Design review of a minibinder against BDNF

The target is the precursor form of the neurotrophic factor BDNF from Xiphophorus maculatus, or possibly one domain of it.

Target sequence: HSDPSRRGELSVCDSISQWVTAVDKKTAIDMSGQTVTVMEKVPVPNGQLKQYFYETKCNPMGYTKDGCRGIDKRHYTSQCRTTQSYVRALTMDSKKKIGWRFIRIDTSCVCTLTIKRGR

Starting minibinder sequence: MYSKEERKEIAQEYGERVAKEGGGGKAAIANELLEIFKDMLTEEQIEALEEIGEEDPNVMMQFLVSVIMEAEENPKVVVQLFKKN

Predicted starting complex, target first:
């Protein structure tokens, strides 16, 4: 009798995660699909704060850069793909209007399978 | 009090926990981080962050991480910009 719980877990896609700022993310896409400039600092009473965003993306140097782990390659092709979500950020649009907008940031790395035909 | 390197490690840990949380637990994780660093904040700043966290835990995390990463000794927190929504 074996426990269906694993002795350990192995990710199907390698990812990297880090806090980034506008130095690393100078522009982004807003909810309207438009490119906006990410402001580095948010003005505050008595000072400024940097904007930080937590991004998770597929590791381009990882072992899964060319395909997901644990996939039956006779029946599937596979790809790890970075996905995005919206977060609120202080930004500037193409008309130089500064405002709070939702922008896309990288938030996960997921495996996408495609069924092979004729195999 | 945590060193700058320890603060970076803690911020990374909590970023990973929030990113892996698929449901309503994000606010609880953000509040845990707030508790760790609350002595760097005034009561007014803590209340404002908790209010933001009820609305958007990701924004709460963003401000907390800014305080953690950029603070010398006495961080300033801007939460009033979101209250004008």
């Amino acid at each position: 009798h074996s426990d269906p719980s694993r002795r350990g877990e192995l990710s199907v896609c390698d990812s990297i995660s880090q806090w980034v700022t506008a130095v690393d993310k100078k522009t982004a896409i807003d909810m309207s699909g438009q490119t906006v400039t990410v402001m580095e600092k948010v003005p505050v009473p008595n000072g400024q704060l940097k904007q930080y965003f937590y991004e998770t993306k597929c590791n381009p140097m990882g072992y899964t850069k060319d395909g997901c782990r644990g996939i039956d390659k006779r029946h599937y092709t596979s790809q790890c793909r970075t996905t995005q979500s919206y977060v609120r950020a202080l930004t500037m649009d193409s008309k130089k209007k500064i405002g709070w907008r939702f922008i896309r940031i990288d938030t996960s790395c997921v495996c996408t399978l495609t069924i092979k035909r004729g195999r | 009090m945590y060193s700058k390197e320890e603060r970076k490690e803690i911020a990374q840990e909590y970023g990973e926990r929030v990113a892996k949380e698929g449901g309503g637990g994000k606010a609880a994780i953000a509040n845990e981080l707030l508790e760790i660093f609350k002595d760097m904040l005034t009561e007014e700043q803590i209340e404002a962050l908790e209010e933001i966290g009820e609305e958007d835990p990701n924004v709460m995390m963003q401000f907390l991480v800014s305080v953690i990463m950029e603070a010398e000794e006495n961080p300033k927190v801007v939460v009033q910009l979101f209250k004008k929504n």

All structures and binding effects described here are computed predictions, and none has been measured.

Step 1 makes two changes to the starting design, the first baseline: V to W at position 65 and K to F at position 76. V65, in helix 4, rests against target W19 and Y52, while loop residue K76 has no lasting target contact. Predicted affinity falls sharply, and both changes are dropped. No reliable binding pose emerges. Tryptophan may be too bulky beside the two target rings, although the paired changes cannot be judged separately.

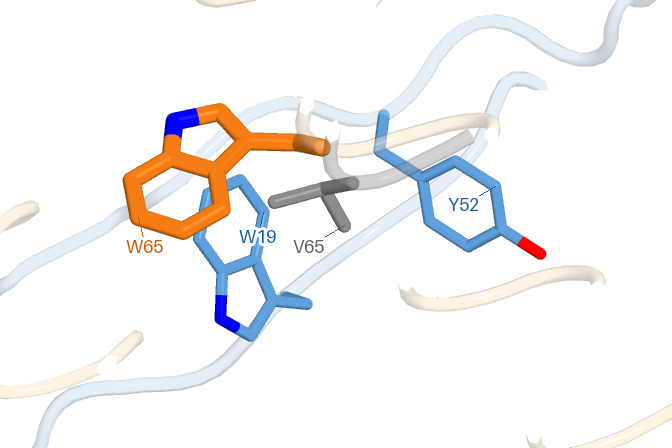
V to W at binder position 65, with the old side chain in gray, the new one in orange and target W19 and Y52 in blue. In every panel, a dashed line is a polar contact in that particular model; the text follows the consensus of the predictions, so the two can differ.

Step 2 changes Q to K at position 80, where the binder's loop glutamine only grazes target P45. The variant is about level by the score, so the baseline stays. Lysine grazes P45 too. Elsewhere, binder F63 loses its packing against target L49, and binder E70 its salt bridge to target K50, with no evident net cost.

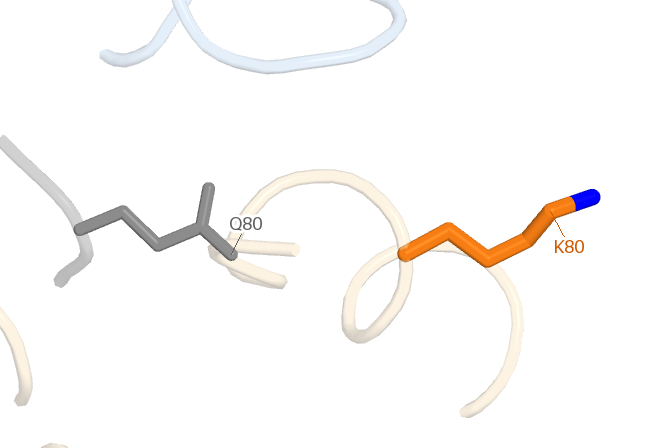
Q to K at binder position 80, with the old binder laid onto the new pose and no target residue near enough to draw.

Step 3 changes G to A at position 15 in helix 1, where glycine lightly brushes target W19 and Y54. This is predicted to destabilize the complex severely and is not kept. The binder can no longer be placed with confidence, which suggests that the helix lies too close to these rings to admit even a methyl group.

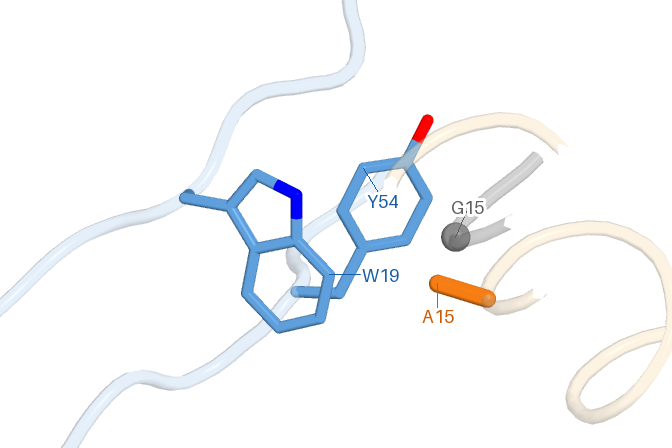
G to A at binder position 15, beside target W19 and Y54.

In step 4, the change is Q to L at position 62, a helix 4 residue lying against target F53. The variant is far inferior by the score and is set aside. It has no dependable pose. Leucine branches earlier than glutamine and lacks its hydrogen-bonding amide, so either shape or polarity could be responsible.

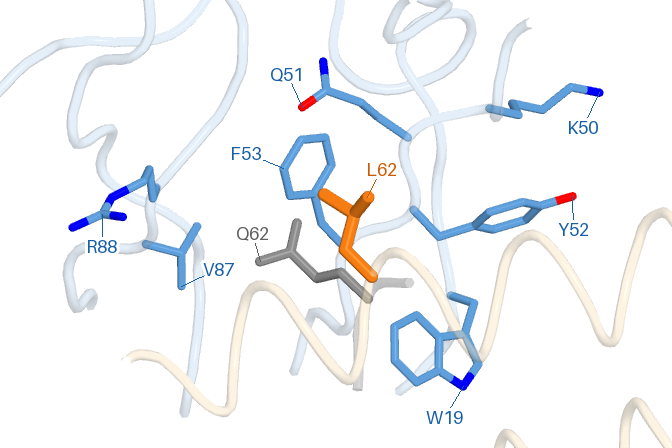
Q to L at binder position 62, among target residues including Y52, F53 and R88.

Step 5 tries A to Y at position 11 in helix 1, where alanine makes a backbone hydrogen bond to target W19. The change is predicted to weaken binding greatly, and alanine stays. The bound arrangement becomes uncertain. A backbone bond needs no large side chain, and the tyrosine ring may obstruct the close approach it requires.

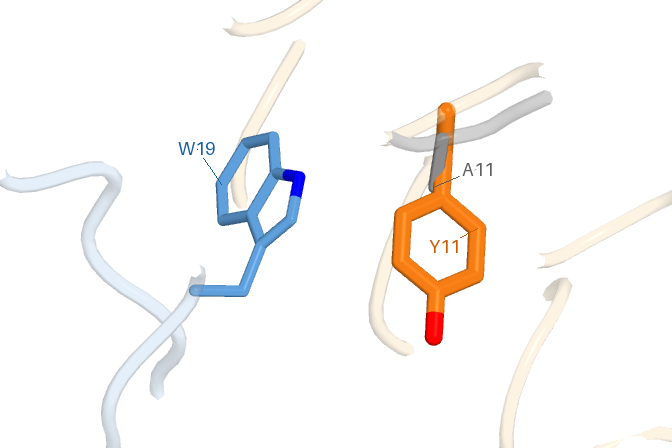
A to Y at binder position 11, next to target W19.

Step 6 changes V to I at position 67, where the helix 4 valine makes no consistent contact with the target. Predicted affinity rises markedly, and this design becomes the baseline. I67 just reaches target L49, and binder F63 gains packing against target W100. The direct contact is small for so large an effect, so the extra carbon may also help settle helix 4 against this hydrophobic patch.

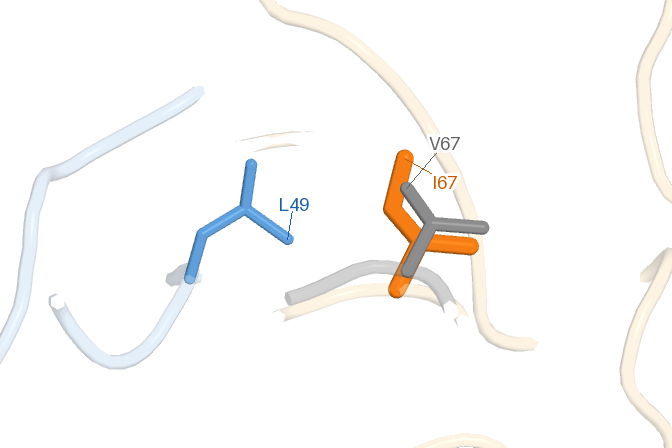
V to I at binder position 67, with target L49.

Step 7 combines S to Q at position 66 with K to F at position 84. S66, in helix 4, nestles against target L49 and Y52 and hydrogen bonds to the backbone of target K50; loop residue K84 has no regular target partner. The pair is far inferior to the new baseline by the score and is discarded. No convincing pose remains. Crowding at position 66 is plausible, though this step alone cannot separate the changes.

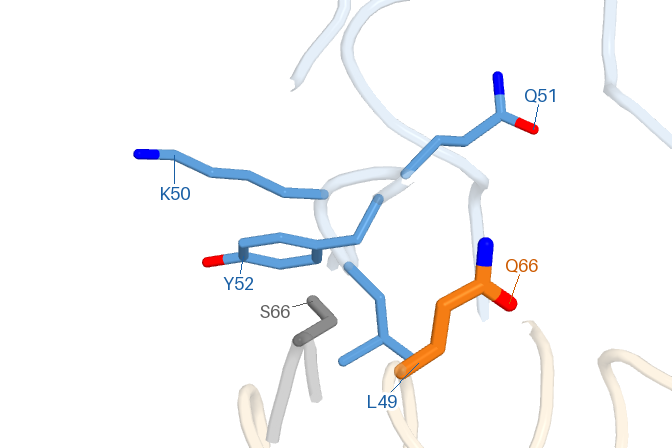
S to Q at binder position 66, with target L49, K50, Q51 and Y52.

Step 8 changes A to L at position 11, the site of the backbone hydrogen bond to target W19. Predicted affinity falls, and the baseline holds. The bond survives, but the binder shifts, bringing its V77 against target V44 and L49 and its F82 against target W100. The larger side chain probably forces a less favorable seating that the added contacts do not repay.

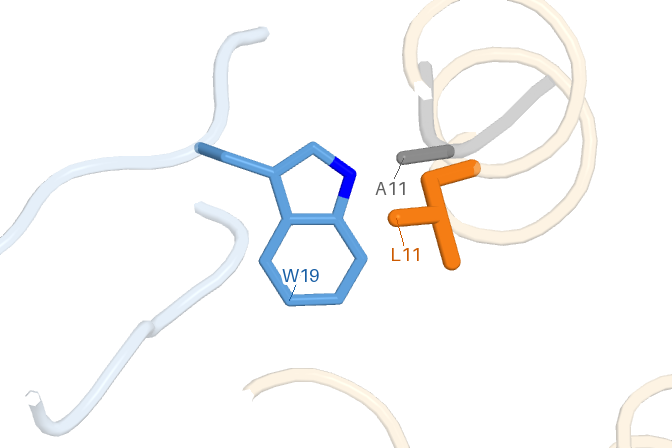
A to L at binder position 11, beside target W19.

Step 9 introduces M to E at position 69 in helix 4, where methionine leans on target Y52. The change is predicted to destabilize the complex substantially and is dropped. Glutamate still lies against Y52, so the contact alone does not explain the result. A carboxylate is costly to remove from water and is probably a poorer cover for an aromatic ring than methionine.

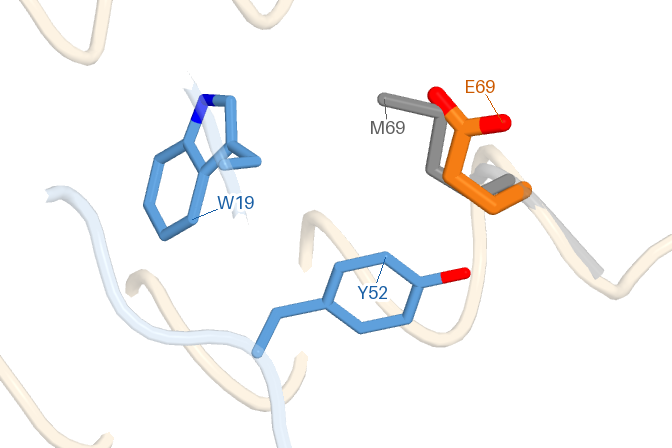
M to E at binder position 69, with target W19 and Y52.

Step 10 makes S to Q at position 66 on its own, replacing the serine that touches target L49 and Y52 and bonds to the K50 backbone. Predicted affinity falls steeply, so serine stays. Again there is no reliable pose, showing that this change suffices without the one at position 84. Glutamine can form hydrogen bonds but is probably too long for this gap.

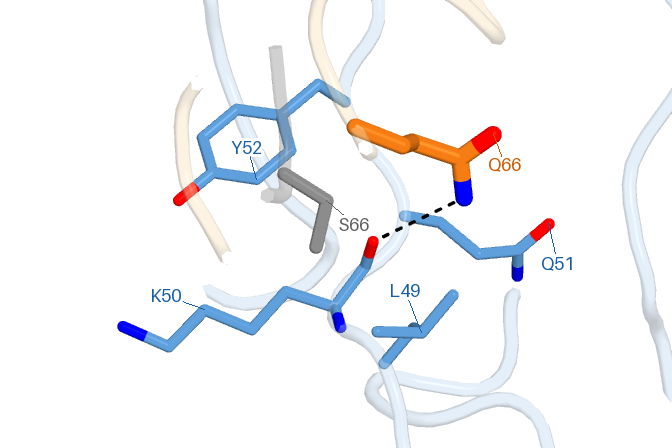
S to Q at binder position 66, facing target L49 through Y52.

Step 11 repeats A to Y at position 11, now with I67 present and with alanine's backbone bond to target W19 still in place. By the score the variant is far inferior, and it is not retained. Its placement is uncertain, as in step 5. Together with the milder loss for leucine, this suggests a penalty that grows with side-chain size.

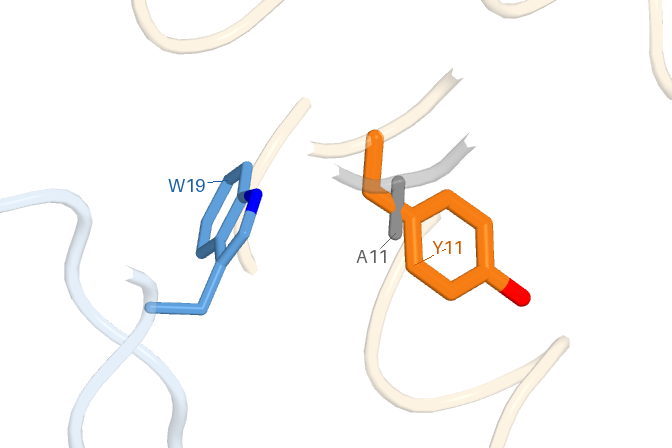
A to Y at binder position 11, shown with target W19.

Step 12 changes F to W at position 63 in helix 4, where phenylalanine sits against target V42, L49 and W100. This is predicted to weaken binding, and F63 is kept. Tryptophan retains only the L49 contact. Its larger double ring apparently cannot adopt the angle that lets phenylalanine reach across the patch.

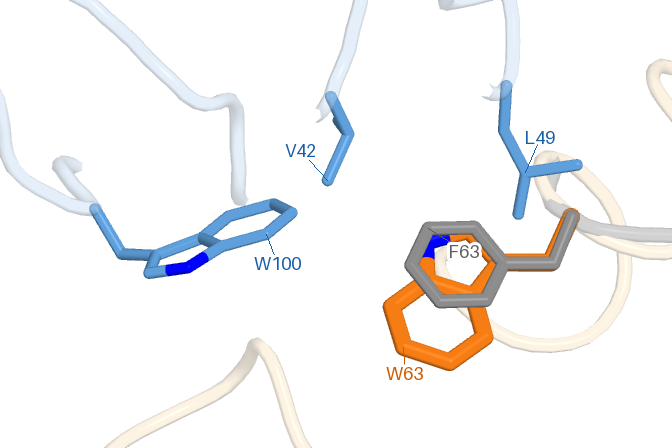
F to W at binder position 63, with target V42, L49 and W100.

In step 13, the change is E to I at position 70. This helix 4 glutamate lies along target K50, forms a salt bridge with it and hydrogen bonds to target Y52. A large fall in predicted affinity follows, leaving the baseline as it is. No well-defined pose is found. Isoleucine can supply neither polar interaction, which is the likely cause.

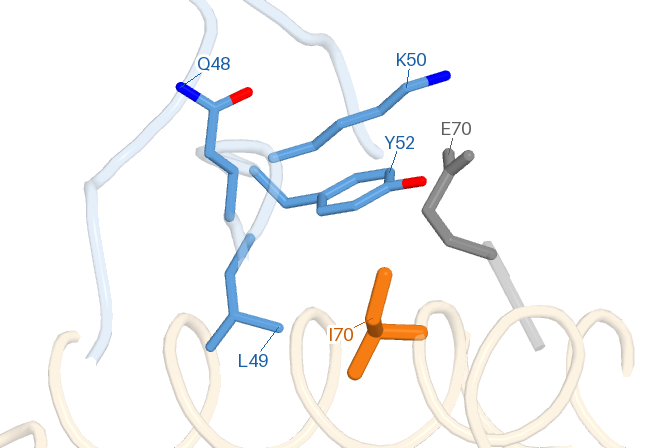
E to I at binder position 70, near target Q48, L49, K50 and Y52.

Step 14 pairs G to I at position 15 with S to W at position 66. The glycine skims target W19 and Y54, and the serine meets target L49, Y52 and the K50 backbone. Together the changes are predicted to destabilize the complex greatly, and neither is kept. The binder has no trustworthy placement. Both sites have already rejected smaller enlargements, so either could be overcrowded.

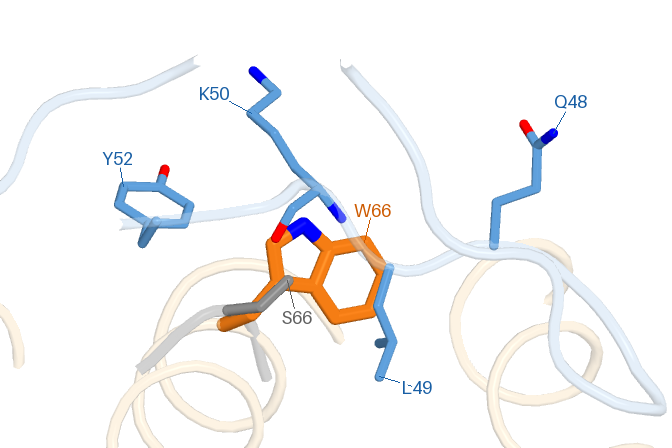
S to W at binder position 66, with the variant laid onto the earlier design's pose beside target Q48, L49, K50 and Y52.

Step 15 changes S to M at position 66 and L to M at position 81. S66 holds its contacts with target L49, K50 and Y52, while loop residue L81 makes glancing contact with target V44, P45 and L49. The result is far inferior by the score and is discarded. No pose can be assigned confidently. Losing the short, hydrogen-bonding serine is a likely reason, but a contribution from position 81 cannot be excluded.

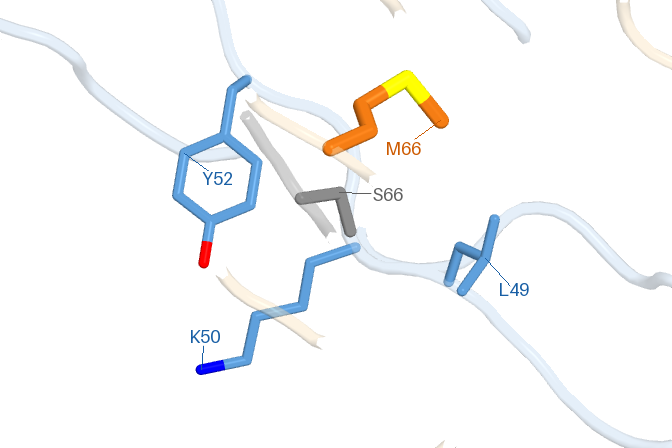
S to M at binder position 66, with target L49, K50 and Y52.

Step 16 tries M to E at position 61, where the helix 4 methionine presses against target W19. The change is predicted to weaken binding severely, so methionine remains. The complex loses its defined arrangement. As at position 69, a charged group seems a poor substitute for a nonpolar side chain against an aromatic ring.

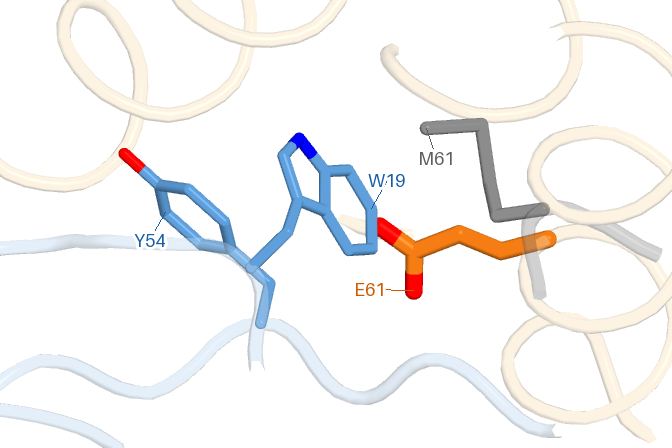
M to E at binder position 61, near target W19 and Y54.

Step 17 returns to Q to K at position 80. In the current baseline, this loop glutamine touches target N46 and hydrogen bonds to it. Predicted affinity rises, and K80 joins I67 in the baseline. Lysine gives up the N46 interactions and only brushes target V44 and P45, so the contacts do not explain the gain. The same change is neutral in step 2, suggesting that its value depends on the I67 background.

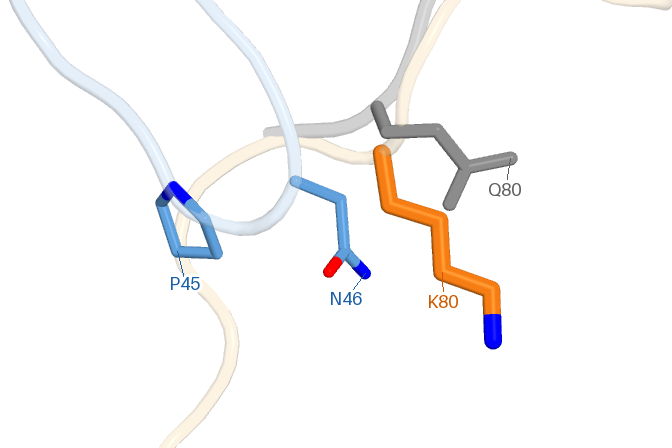
Q to K at binder position 80, with target P45 and N46.

Step 18 combines V to L at position 59 with F to R at position 82. V59, in helix 4, rests on target R88, and loop residue F82 has no persistent target contact. The pair is predicted to stabilize the complex, and both changes are carried forward. L59 lies against target W100, while R82 likewise has no steady target partner. Leucine's longer nonpolar reach may help, as may a polar residue in the loop, but neither change is tested alone.

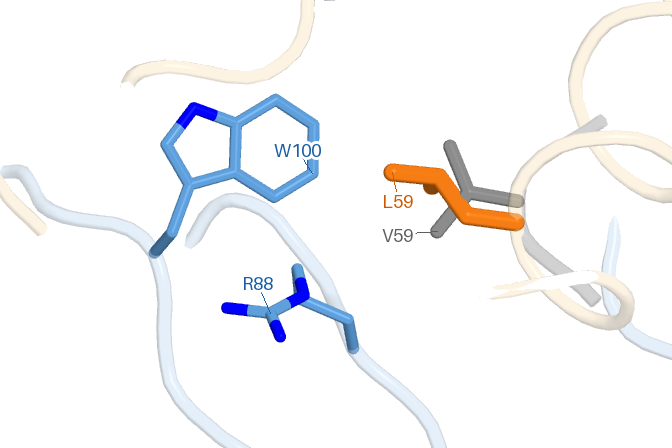
V to L at binder position 59, with target R88 and W100.

Step 19 changes L to H at position 59, replacing the leucine that contacts target W100. The variant is inferior by the score, and leucine stays. Histidine touches both target R88 and W100, so a wider set of contacts is not enough. Its rigid, polar ring probably suits this surface less well than an aliphatic side chain.

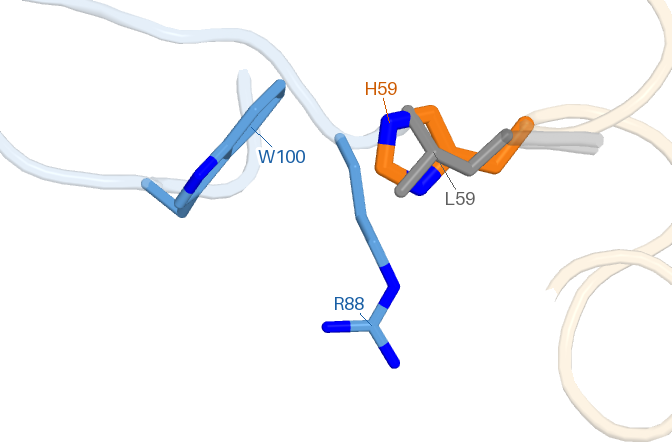
L to H at binder position 59, beside target R88 and W100.

The best design overall comes from step 18 and is far superior to the start by the score, with a confidently predicted interface. It carries V to L at position 59, V to I at position 67, Q to K at position 80 and F to R at position 82.

Final sequence: MYSKEERKEIAQEYGERVAKEGGGGKAAIANELLEIFKDMLTEEQIEALEEIGEEDPNLMMQFLVSIIMEAEENPKVVVKLRKKN

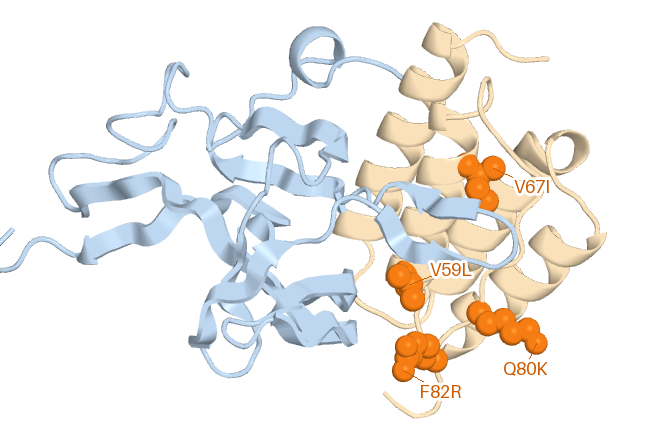
The whole final complex, with the target in pale blue, the binder in pale orange and side chains that differ from the start as orange spheres.

The predictions favor a binder that lays helix 4 across the target's strands with closely fitted nonpolar side chains. Binder M61, V65 and M69 cover target W19 and Y52, while binder L59, F63 and I67 cover the patch formed by target V42, L49 and W100. Polar residues are favored where they have specific partners: binder S66 bonds to the target K50 backbone, E70 pairs with target K50 and Y52, and Q62 packs against target Y52 and F53 while bonding to the R88 backbone.

Helix 1 does best with small residues at positions 11 and 15, close to target W19. Binder Q12, E16 and A19 meet target Y54, and binder D56 forms a salt bridge with target R88, but these positions are untested. Binder K80 and R82 are worth retaining, although their contacts offer no explanation and R82 is assessed only together with L59. The predictions argue against enlarging positions 11, 15, 63 or 66, placing glutamate at 61 or 69 or histidine at 59, and making 62 or 70 aliphatic. Bulk at position 65 is also suspect.